# Tuning a minibinder against an archaeal retropepsin-like protein

The target is a retropepsin-like domain-containing protein from Archaea, possibly just one domain of it, and the binder is a 65-residue miniprotein.

Target sequence: MALSYKFKRFRLEDGTYTKRPIIDIILKNDDKSLEFGAILDSGSDITTIPKAVADYLELKTEDKEVEMVGYKGKGKVKQSRITIIFKSKVQRQDEILSRVPVAIMQDPEEQDIIIGTSGVFEHFKIVFNDTKNIILTRLINF

Starting binder: MKEKYIVLDEIKFINKNGDLIILTVLQDEKGKYRQRKVNIYEKKGGKWVLKAKATILLPYNDDDQ

Predicted starting complex, target first:
Amino acid sequence: MALSYKFKRFRLEDGTYTKRPIIDIILKNDDKSLEFGAILDSGSDITTIPKAVADYLELKTEDKEVEMVGYKGKGKVKQSRITIIFKSKVQRQDEILSRVPVAIMQDPEEQDIIIGTSGVFEHFKIVFNDTKNIILTRLINF
Amino acid sequence: MKEKYIVLDEIKFINKNGDLIILTVLQDEKGKYRQRKVNIYEKKGGKWVLKAKATILLPYNDDDQ
Repeated sequence: MALSYKFKRFRLEDGTYTKRPIIDIILKNDDKSLEFGAILDSGSDITTIPKAVADYLELKTEDKEVEMVGYKGKGKVKQSRITIIFKSKVQRQDEILSRVPVAIMQDPEEQDIIIGTSGVFEHFKIVFNDTKNIILTRLINF
Repeated sequence: MKEKYIVLDEIKFINKNGDLIILTVLQDEKGKYRQRKVNIYEKKGGKWVLKAKATILLPYNDDDQ
């Protein structure tokens, strides 16, 4: 099974542009779910999500705040787990990962959703094709 | 950048904890980018007070970035 996504153009704070790999996901906890675009980031150890998203999804969190250095620098987070559905353009070919470890950012500032390596990359072969598209192929494991 | 965004959809409801949730879908005027806002308000002293907010990308299939 192969999922295909495209890099998207973003304007940085200094006025220059970059392309970022954006994937189509649904975040789910129990009966609550919401669709997003997320940045796929092989340089991040753990998936990060904004506090408002975690509150909407009613994620159960560990009470302990920890300091984390991630995609947008450092900040305090609370740890949790979530189901991530990787949407496919081809019907019935979505890929689902359960109990993915996530860091819930405690800073109330606006932030993107970053998909990190833990609980995700071991399940896919990931190919970055010339900053045009990203191919995720679900690995079969037993 | 200060791009103008148009509201395409907005849903408001009260969750089990009594918080007001507002989910908003935004699109830029060129139709190129979409975002979702998630705003969470808690009730304090008879007023809704912002508890958390986020503006996150939505999937958009436009290849002419």

The site on the target spans strands carrying F10, R11 and L34 to G37, a helix running through A52 and Y56, and an acidic loop around E110. Every structure and outcome here is computed by prediction, not measured. Each mutant is built on and compared with the reference, the best design so far.

## L57Y/P59K

Q: Does L57Y/P59K push predicted affinity up or down?

A: Down, by a lot. In the reference, binder L57 on strand 4 packs against target F10 and G37, while P59 in the following loop rests on target D24, F36 and G37. The mutant has no reliable docked structure. Either larger side chain could be crowding this patch.

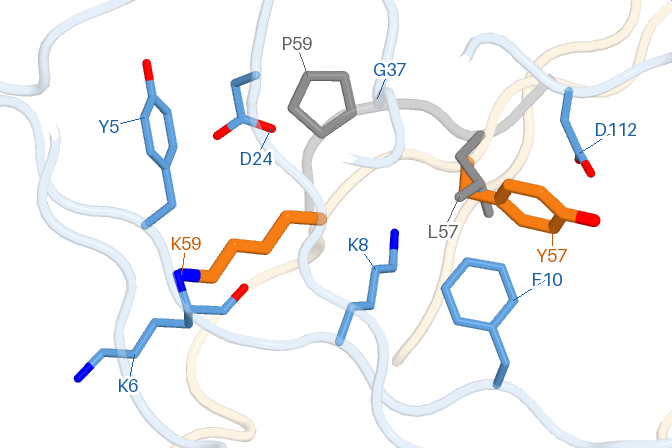
L57Y/P59K near target F10, D24 and G37, with old side chains gray, new ones orange and target residues blue. Dashes in these pictures mark polar contacts in a single prediction; a bond that most other predictions lack is treated as absent in the text.

## L57K

Q: What does L57K do to binding?

A: It sharply weakens predicted binding, and no convincing complex forms. Lysine could still make leucine's backbone hydrogen bond to target G37, so the likelier problem is a charge where a hydrocarbon meets target F10.

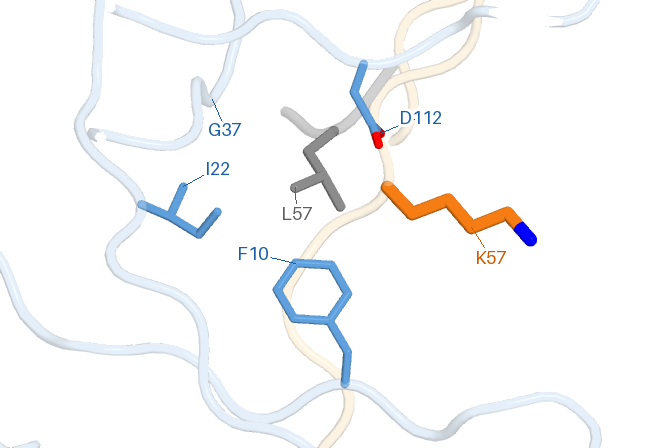
L57K beside target F10, I22 and G37.

## R36M

Q: Is R36M an improvement over the reference?

A: No, it is predicted to be on par. Methionine on strand 3 keeps arginine's packing against target L34 and F36 but drops its hydrogen bond to the target E35 backbone. The binder shifts, gaining contacts with target D55 and losing a salt bridge to target E58. Arginine's long, greasy stem may matter more than its charge.

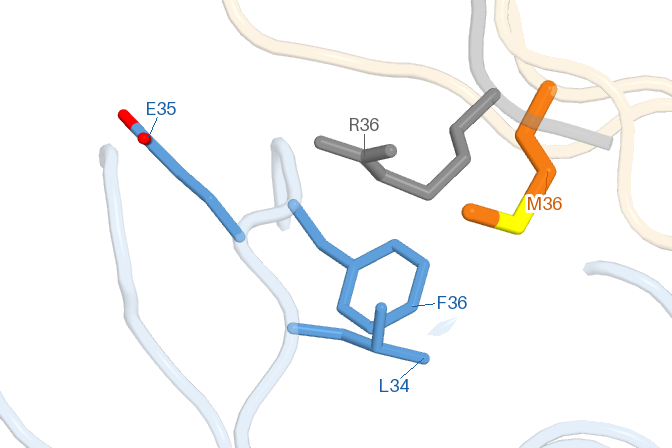
R36M with target L34, E35 and F36.

## A52S

Q: Is binding lost with A52S?

A: No, the prediction shows a gain. The binder's alanine on strand 4 sits against target K51 and A52. Serine still touches target A52 and adds a hydrogen bond to target D55, which plausibly outweighs losing the salt bridge from binder K16 to target E58. This mutant becomes the reference.

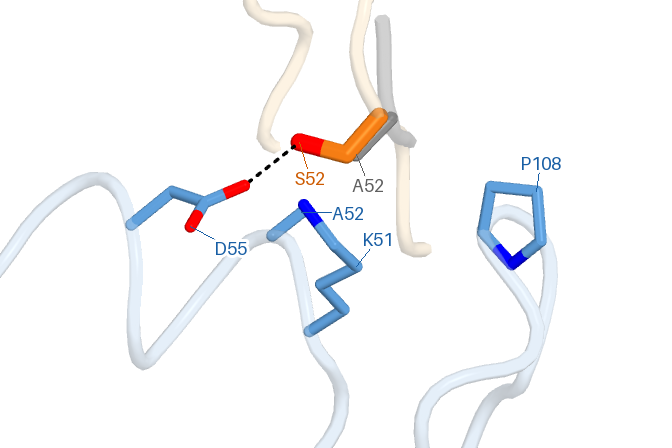
A52S with target K51, A52 and D55.

## Y60M

Q: Does Y60M reduce binding to the target?

A: No, modelled binding holds. This loop tyrosine hydrogen-bonds to target K8 through its backbone, whereas methionine only grazes K8. The contact seems dispensable, and the reference is unchanged.

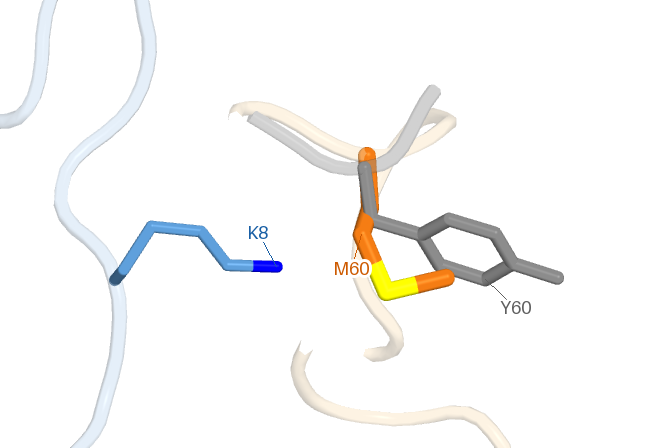
Y60M beside target K8.

## S52K/P59I/Y60R

Q: Does S52K/P59I/Y60R improve binding, or is it a liability?

A: It is predicted to be a serious liability. Binder K52 trades the hydrogen bond to target D55 for a salt bridge with target E109. Isoleucine loses proline's close fit on target F36 and G37, arginine lies against target K8, and the whole binder shifts. The damage cannot be assigned to one replacement.

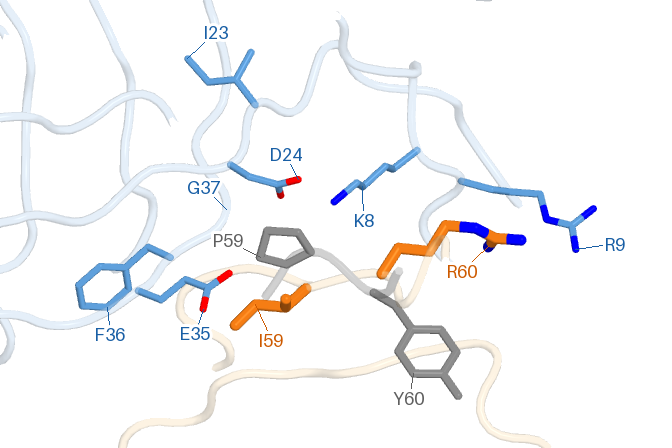
P59I and Y60R near target K8, D24, F36 and G37.

## R36I/T55I

Q: Which way does R36I/T55I move affinity?

A: Far down in the prediction, with no dependable binding mode. Binder T55 on strand 4 only brushes target Q111 and D112, whereas R36 lies across target L34 and F36. A short, branched isoleucine may lack the reach of arginine or methionine, though T55I could also be responsible.

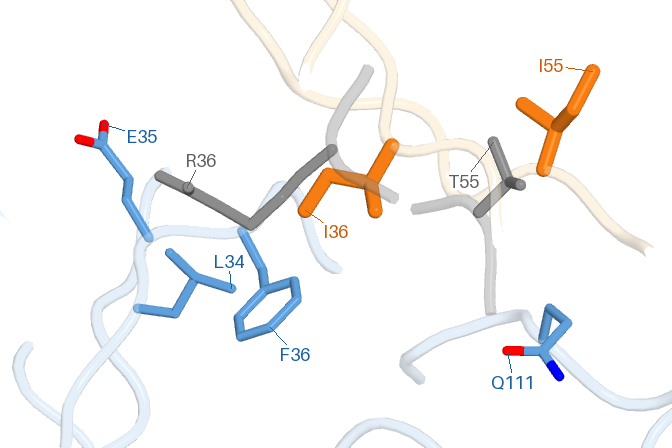
R36I/T55I with target L34, F36 and Q111.

## K53R/D63E

Q: How does binding respond to K53R/D63E?

A: Predicted binding holds steady. On strand 4, arginine keeps lysine's contacts with target P108 and E109, adding a salt bridge to E109 and a backbone hydrogen bond to target E110. Binder residue 63 hardly reaches target K6 either way. The extra bonds bring no clear benefit, so the reference stays.

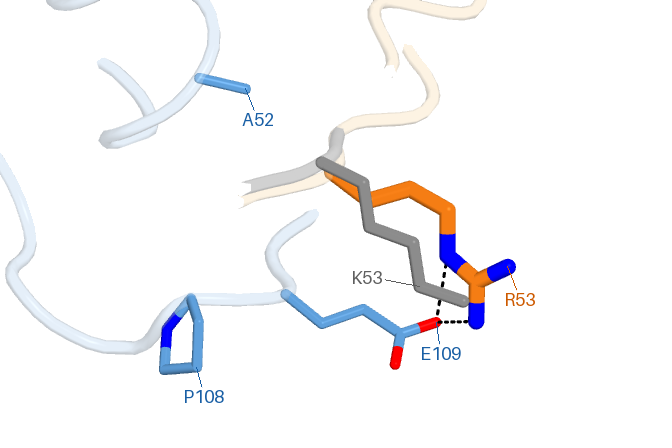
K53R beside target P108 and E109.

## I21F/R36I

Q: Does I21F/R36I beat the reference?

A: No, it is a big step backward in the model, leaving no credible complex. Binder I21 on strand 2 packs against target Y56, where phenylalanine may be too bulky. R36I has now appeared in two collapses, which is suggestive, but it has not been tried alone.

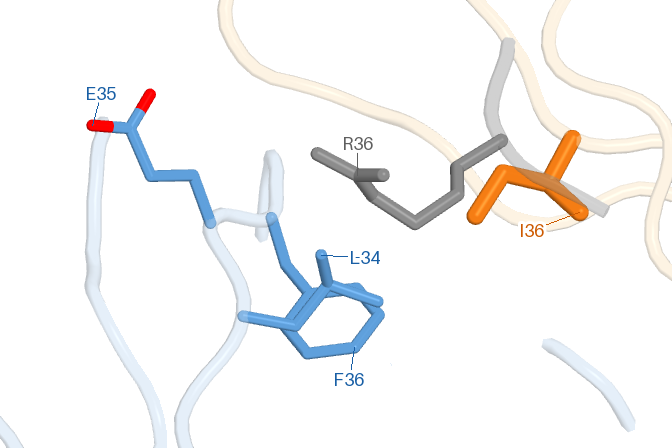
R36I with target L34, E35 and F36.

## I21S/L57I

Q: Does I21S/L57I cost any binding?

A: No, binding is predicted to rise. Serine still touches target Y56. Isoleucine keeps leucine's contact with target F10 and backbone bond to G37, and also packs on target I22, perhaps filling this hydrophobic patch better. Elsewhere, binder N15 gains a hydrogen bond to target K32. Both replacements enter the reference, their shares unresolved.

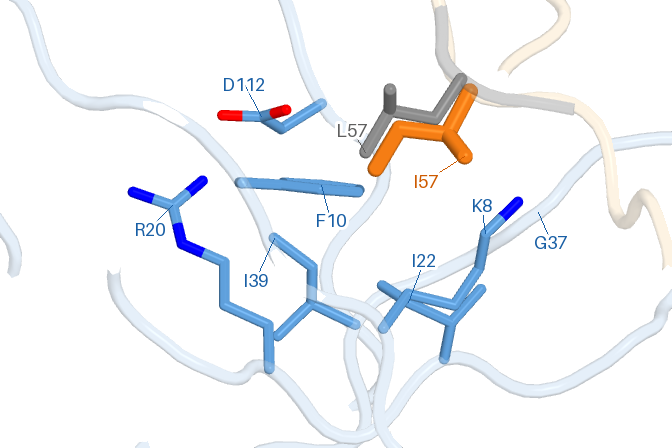
L57I among target F10, I22 and G37.

## A54E

Q: Does A54E weaken binding?

A: Yes, computed binding falls steeply, and the mutant finds no trustworthy placement. Binder A54 on strand 4 packs against target P50. Glutamate probably needs more room than this spot offers, and brings negative charge toward the target's acidic loop.

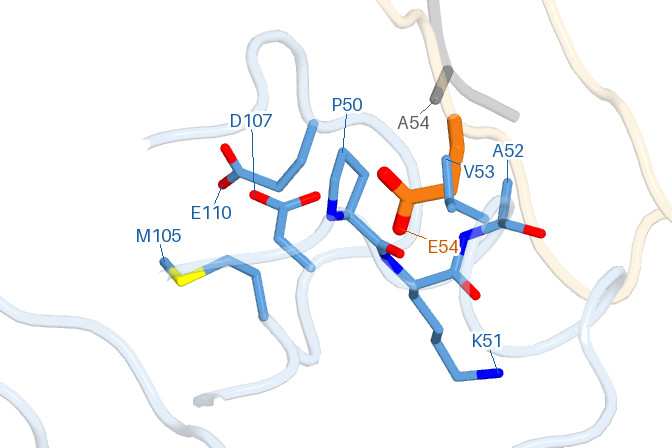
A54E laid onto the earlier design's pose, near target P50, D107 and E110.

## Y33I/K53E/T55I

Q: Is Y33I/K53E/T55I a help or a liability?

A: A major liability in the prediction, with no convincing docking. In the reference, binder Y33 on strand 3 packs on target F10, K53 forms a salt bridge with target E109, and T55 skims the same acidic loop. Reversing the charge at 53 could cause repulsion, but either isoleucine may contribute.

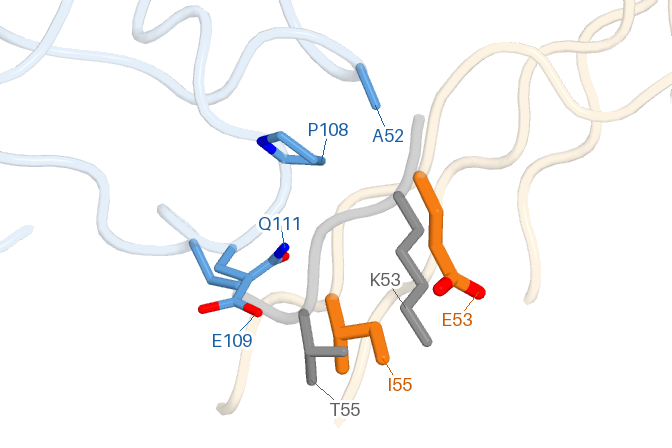
K53E and T55I near target P108, E109 and Q111.

## A54S/P59D

Q: Does A54S/P59D send affinity up or down?

A: Predicted affinity goes well down, and the complex becomes uncertain. Serine puts a polar group where alanine meets target P50, while aspartate replaces a proline resting on target D24 and F36. Either a disturbed fit or repulsion from D24 could explain it.

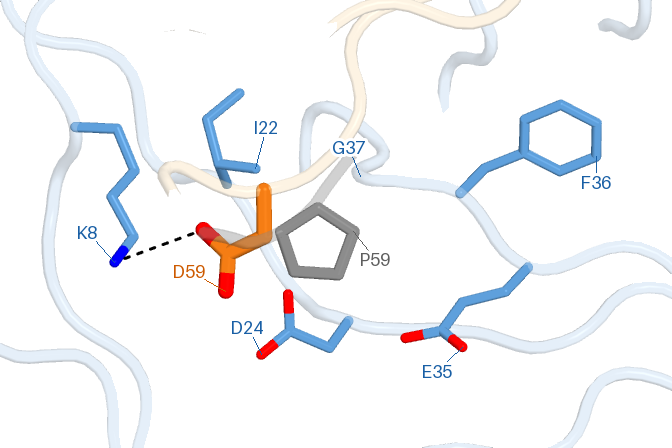
P59D near target D24, F36 and G37.

## K32L/T55Y/Y60I

Q: What happens to binding with K32L/T55Y/Y60I?

A: It strengthens in the model. The binder's loop lysine has no steady partner, whereas leucine packs on target R9, perhaps helped by removing a like charge. Y55 makes a backbone hydrogen bond with target D112 that threonine lacks in the reference, and I60 gives up the bond to target K8. Binder Y5 also gains a hydrogen bond to target R11. No single replacement can claim the gain, and all three join the reference.

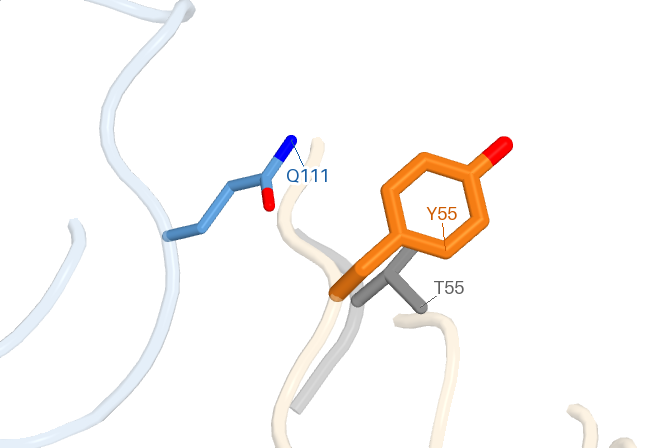
T55Y beside target Q111.

## I57L

Q: Is I57L better than the reference?

A: No, restoring leucine is a predicted step backward. It still touches target F10 and I22 and keeps the backbone bonds to G37 and D112, so local contacts explain little. Farther away, binder Y5 and Y33 lose hold of target R11, hinting that isoleucine seats the binder better.

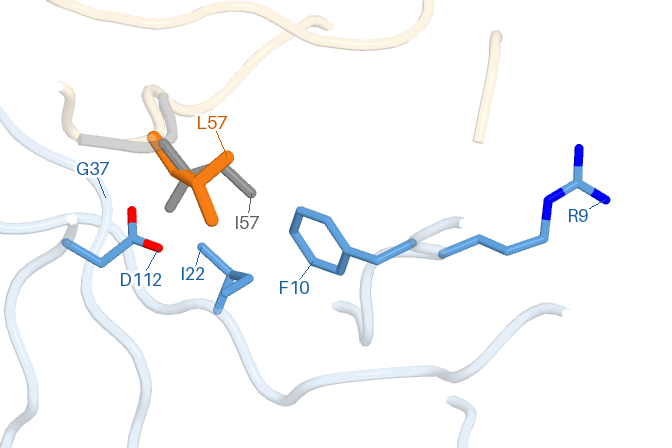
I57L among target F10, I22, G37 and D112.

## E3M/R36N/I57M

Q: Is binding lost with E3M/R36N/I57M?

A: Yes, predicted binding declines drastically, with no reliable structure for the pair. Methionine cannot keep the salt bridge from binder loop residue E3 to target R11. Asparagine is short and polar for target L34 and F36, and a flexible methionine at 57 may fit target F10 and I22 less snugly. Any of these could matter.

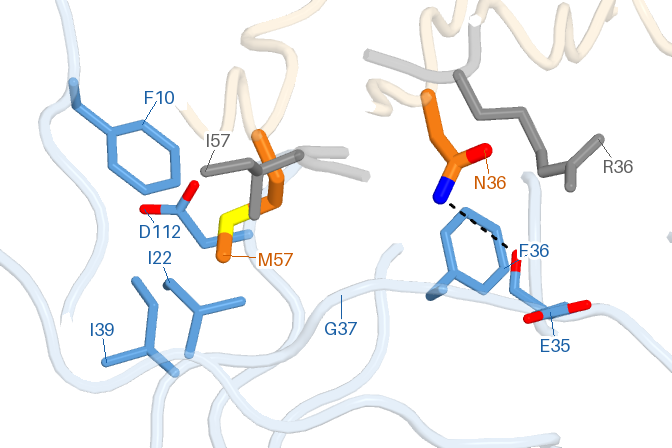
R36N and I57M with target F10, I22 and F36.

## N15H/K16Y

Q: Does N15H/K16Y reduce binding?

A: Yes, heavily in the prediction, which no longer places the binder with confidence. N15 on strand 1 hydrogen-bonds to target K32 and the D55 backbone, while K16 in the next loop lies against target E58. Rings may not fit this polar network, and tyrosine removes a positive charge beside E58.

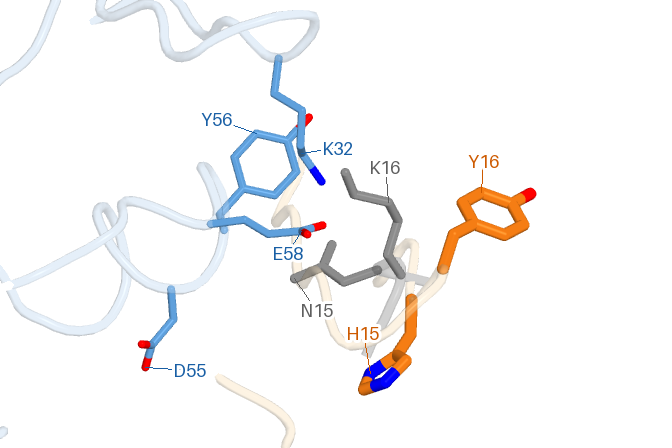
N15H/K16Y laid onto the earlier design's pose, near target K32, D55 and E58.

## D28K

Q: Does D28K help binding or hurt it?

A: It hurts predicted binding badly, leaving no credible arrangement. Binder D28 on strand 2 makes a salt bridge with target R11 and a hydrogen bond with target Y17. Lysine would face R11 with a like charge, presumably turning attraction into repulsion.

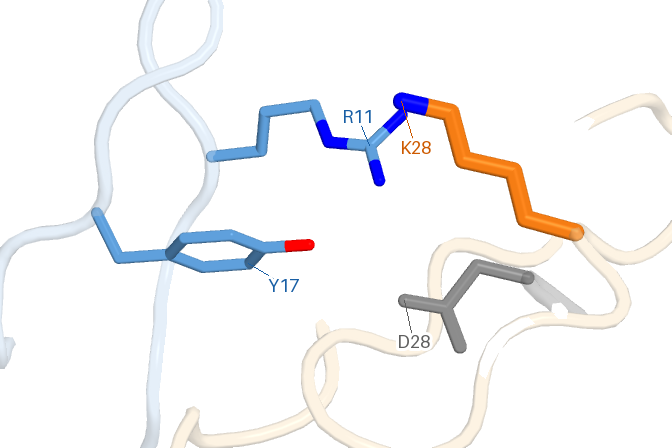
D28K laid onto the earlier design's pose, beside target R11 and Y17.

## L32K/P59I

Q: Does L32K/P59I raise or lower affinity?

A: It lowers modelled affinity greatly, and the docking is unreliable. Lysine returns a positive charge to where leucine packs on target R9, and isoleucine replaces the proline against target D24. Earlier references dock with lysine at 32, so suspicion leans toward P59I, without proof.

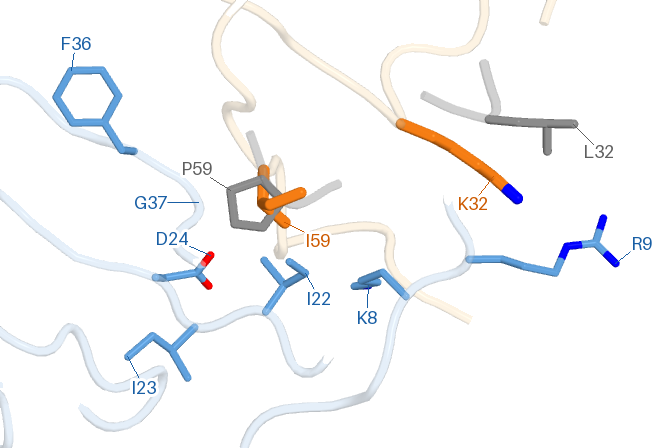
L32K/P59I near target R9, D24 and F36.

## The best design

The best design carries I21S/K32L/A52S/T55Y/L57I/Y60I. It is predicted to bind far better than the start, with a confidently modelled interface.

Final binder: MKEKYIVLDEIKFINKNGDLSILTVLQDEKGLYRQRKVNIYEKKGGKWVLKSKAYIILPINDDDQ

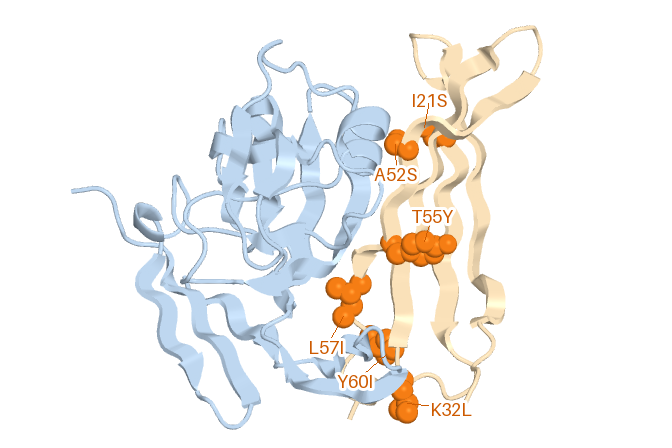
The final complex, with the target pale blue, the binder pale orange and side chains that differ from the start as orange spheres.

## What this target wants

The predictions favor a binder whose strand 4 makes backbone hydrogen bonds with target G37 and D112. At binder position 57, facing target F10 and I22, they prefer isoleucine to leucine and reject lysine. Neighboring I56 packs on target F36, V53 and I113, though it is never varied. Against the target helix, they favor small residues: serine at 52 to reach D55, and alanine rather than glutamate at 54.

Around that core, they favor an acid at binder 28 facing target R11, and a long side chain at 36, arginine or methionine, across target L34 and F36. Binder S21, L32 and Y55 arrive only in combinations, so their individual value is uncertain, while position 60 looks tolerant.

The clearest things to avoid are charge at binder 54 or 57 and a positive residue at 28. Keeping P59, the N15/K16 pair and a basic residue at 53 also looks prudent: every mutant giving one of them up is predicted to bind far worse, although each carries more than one replacement.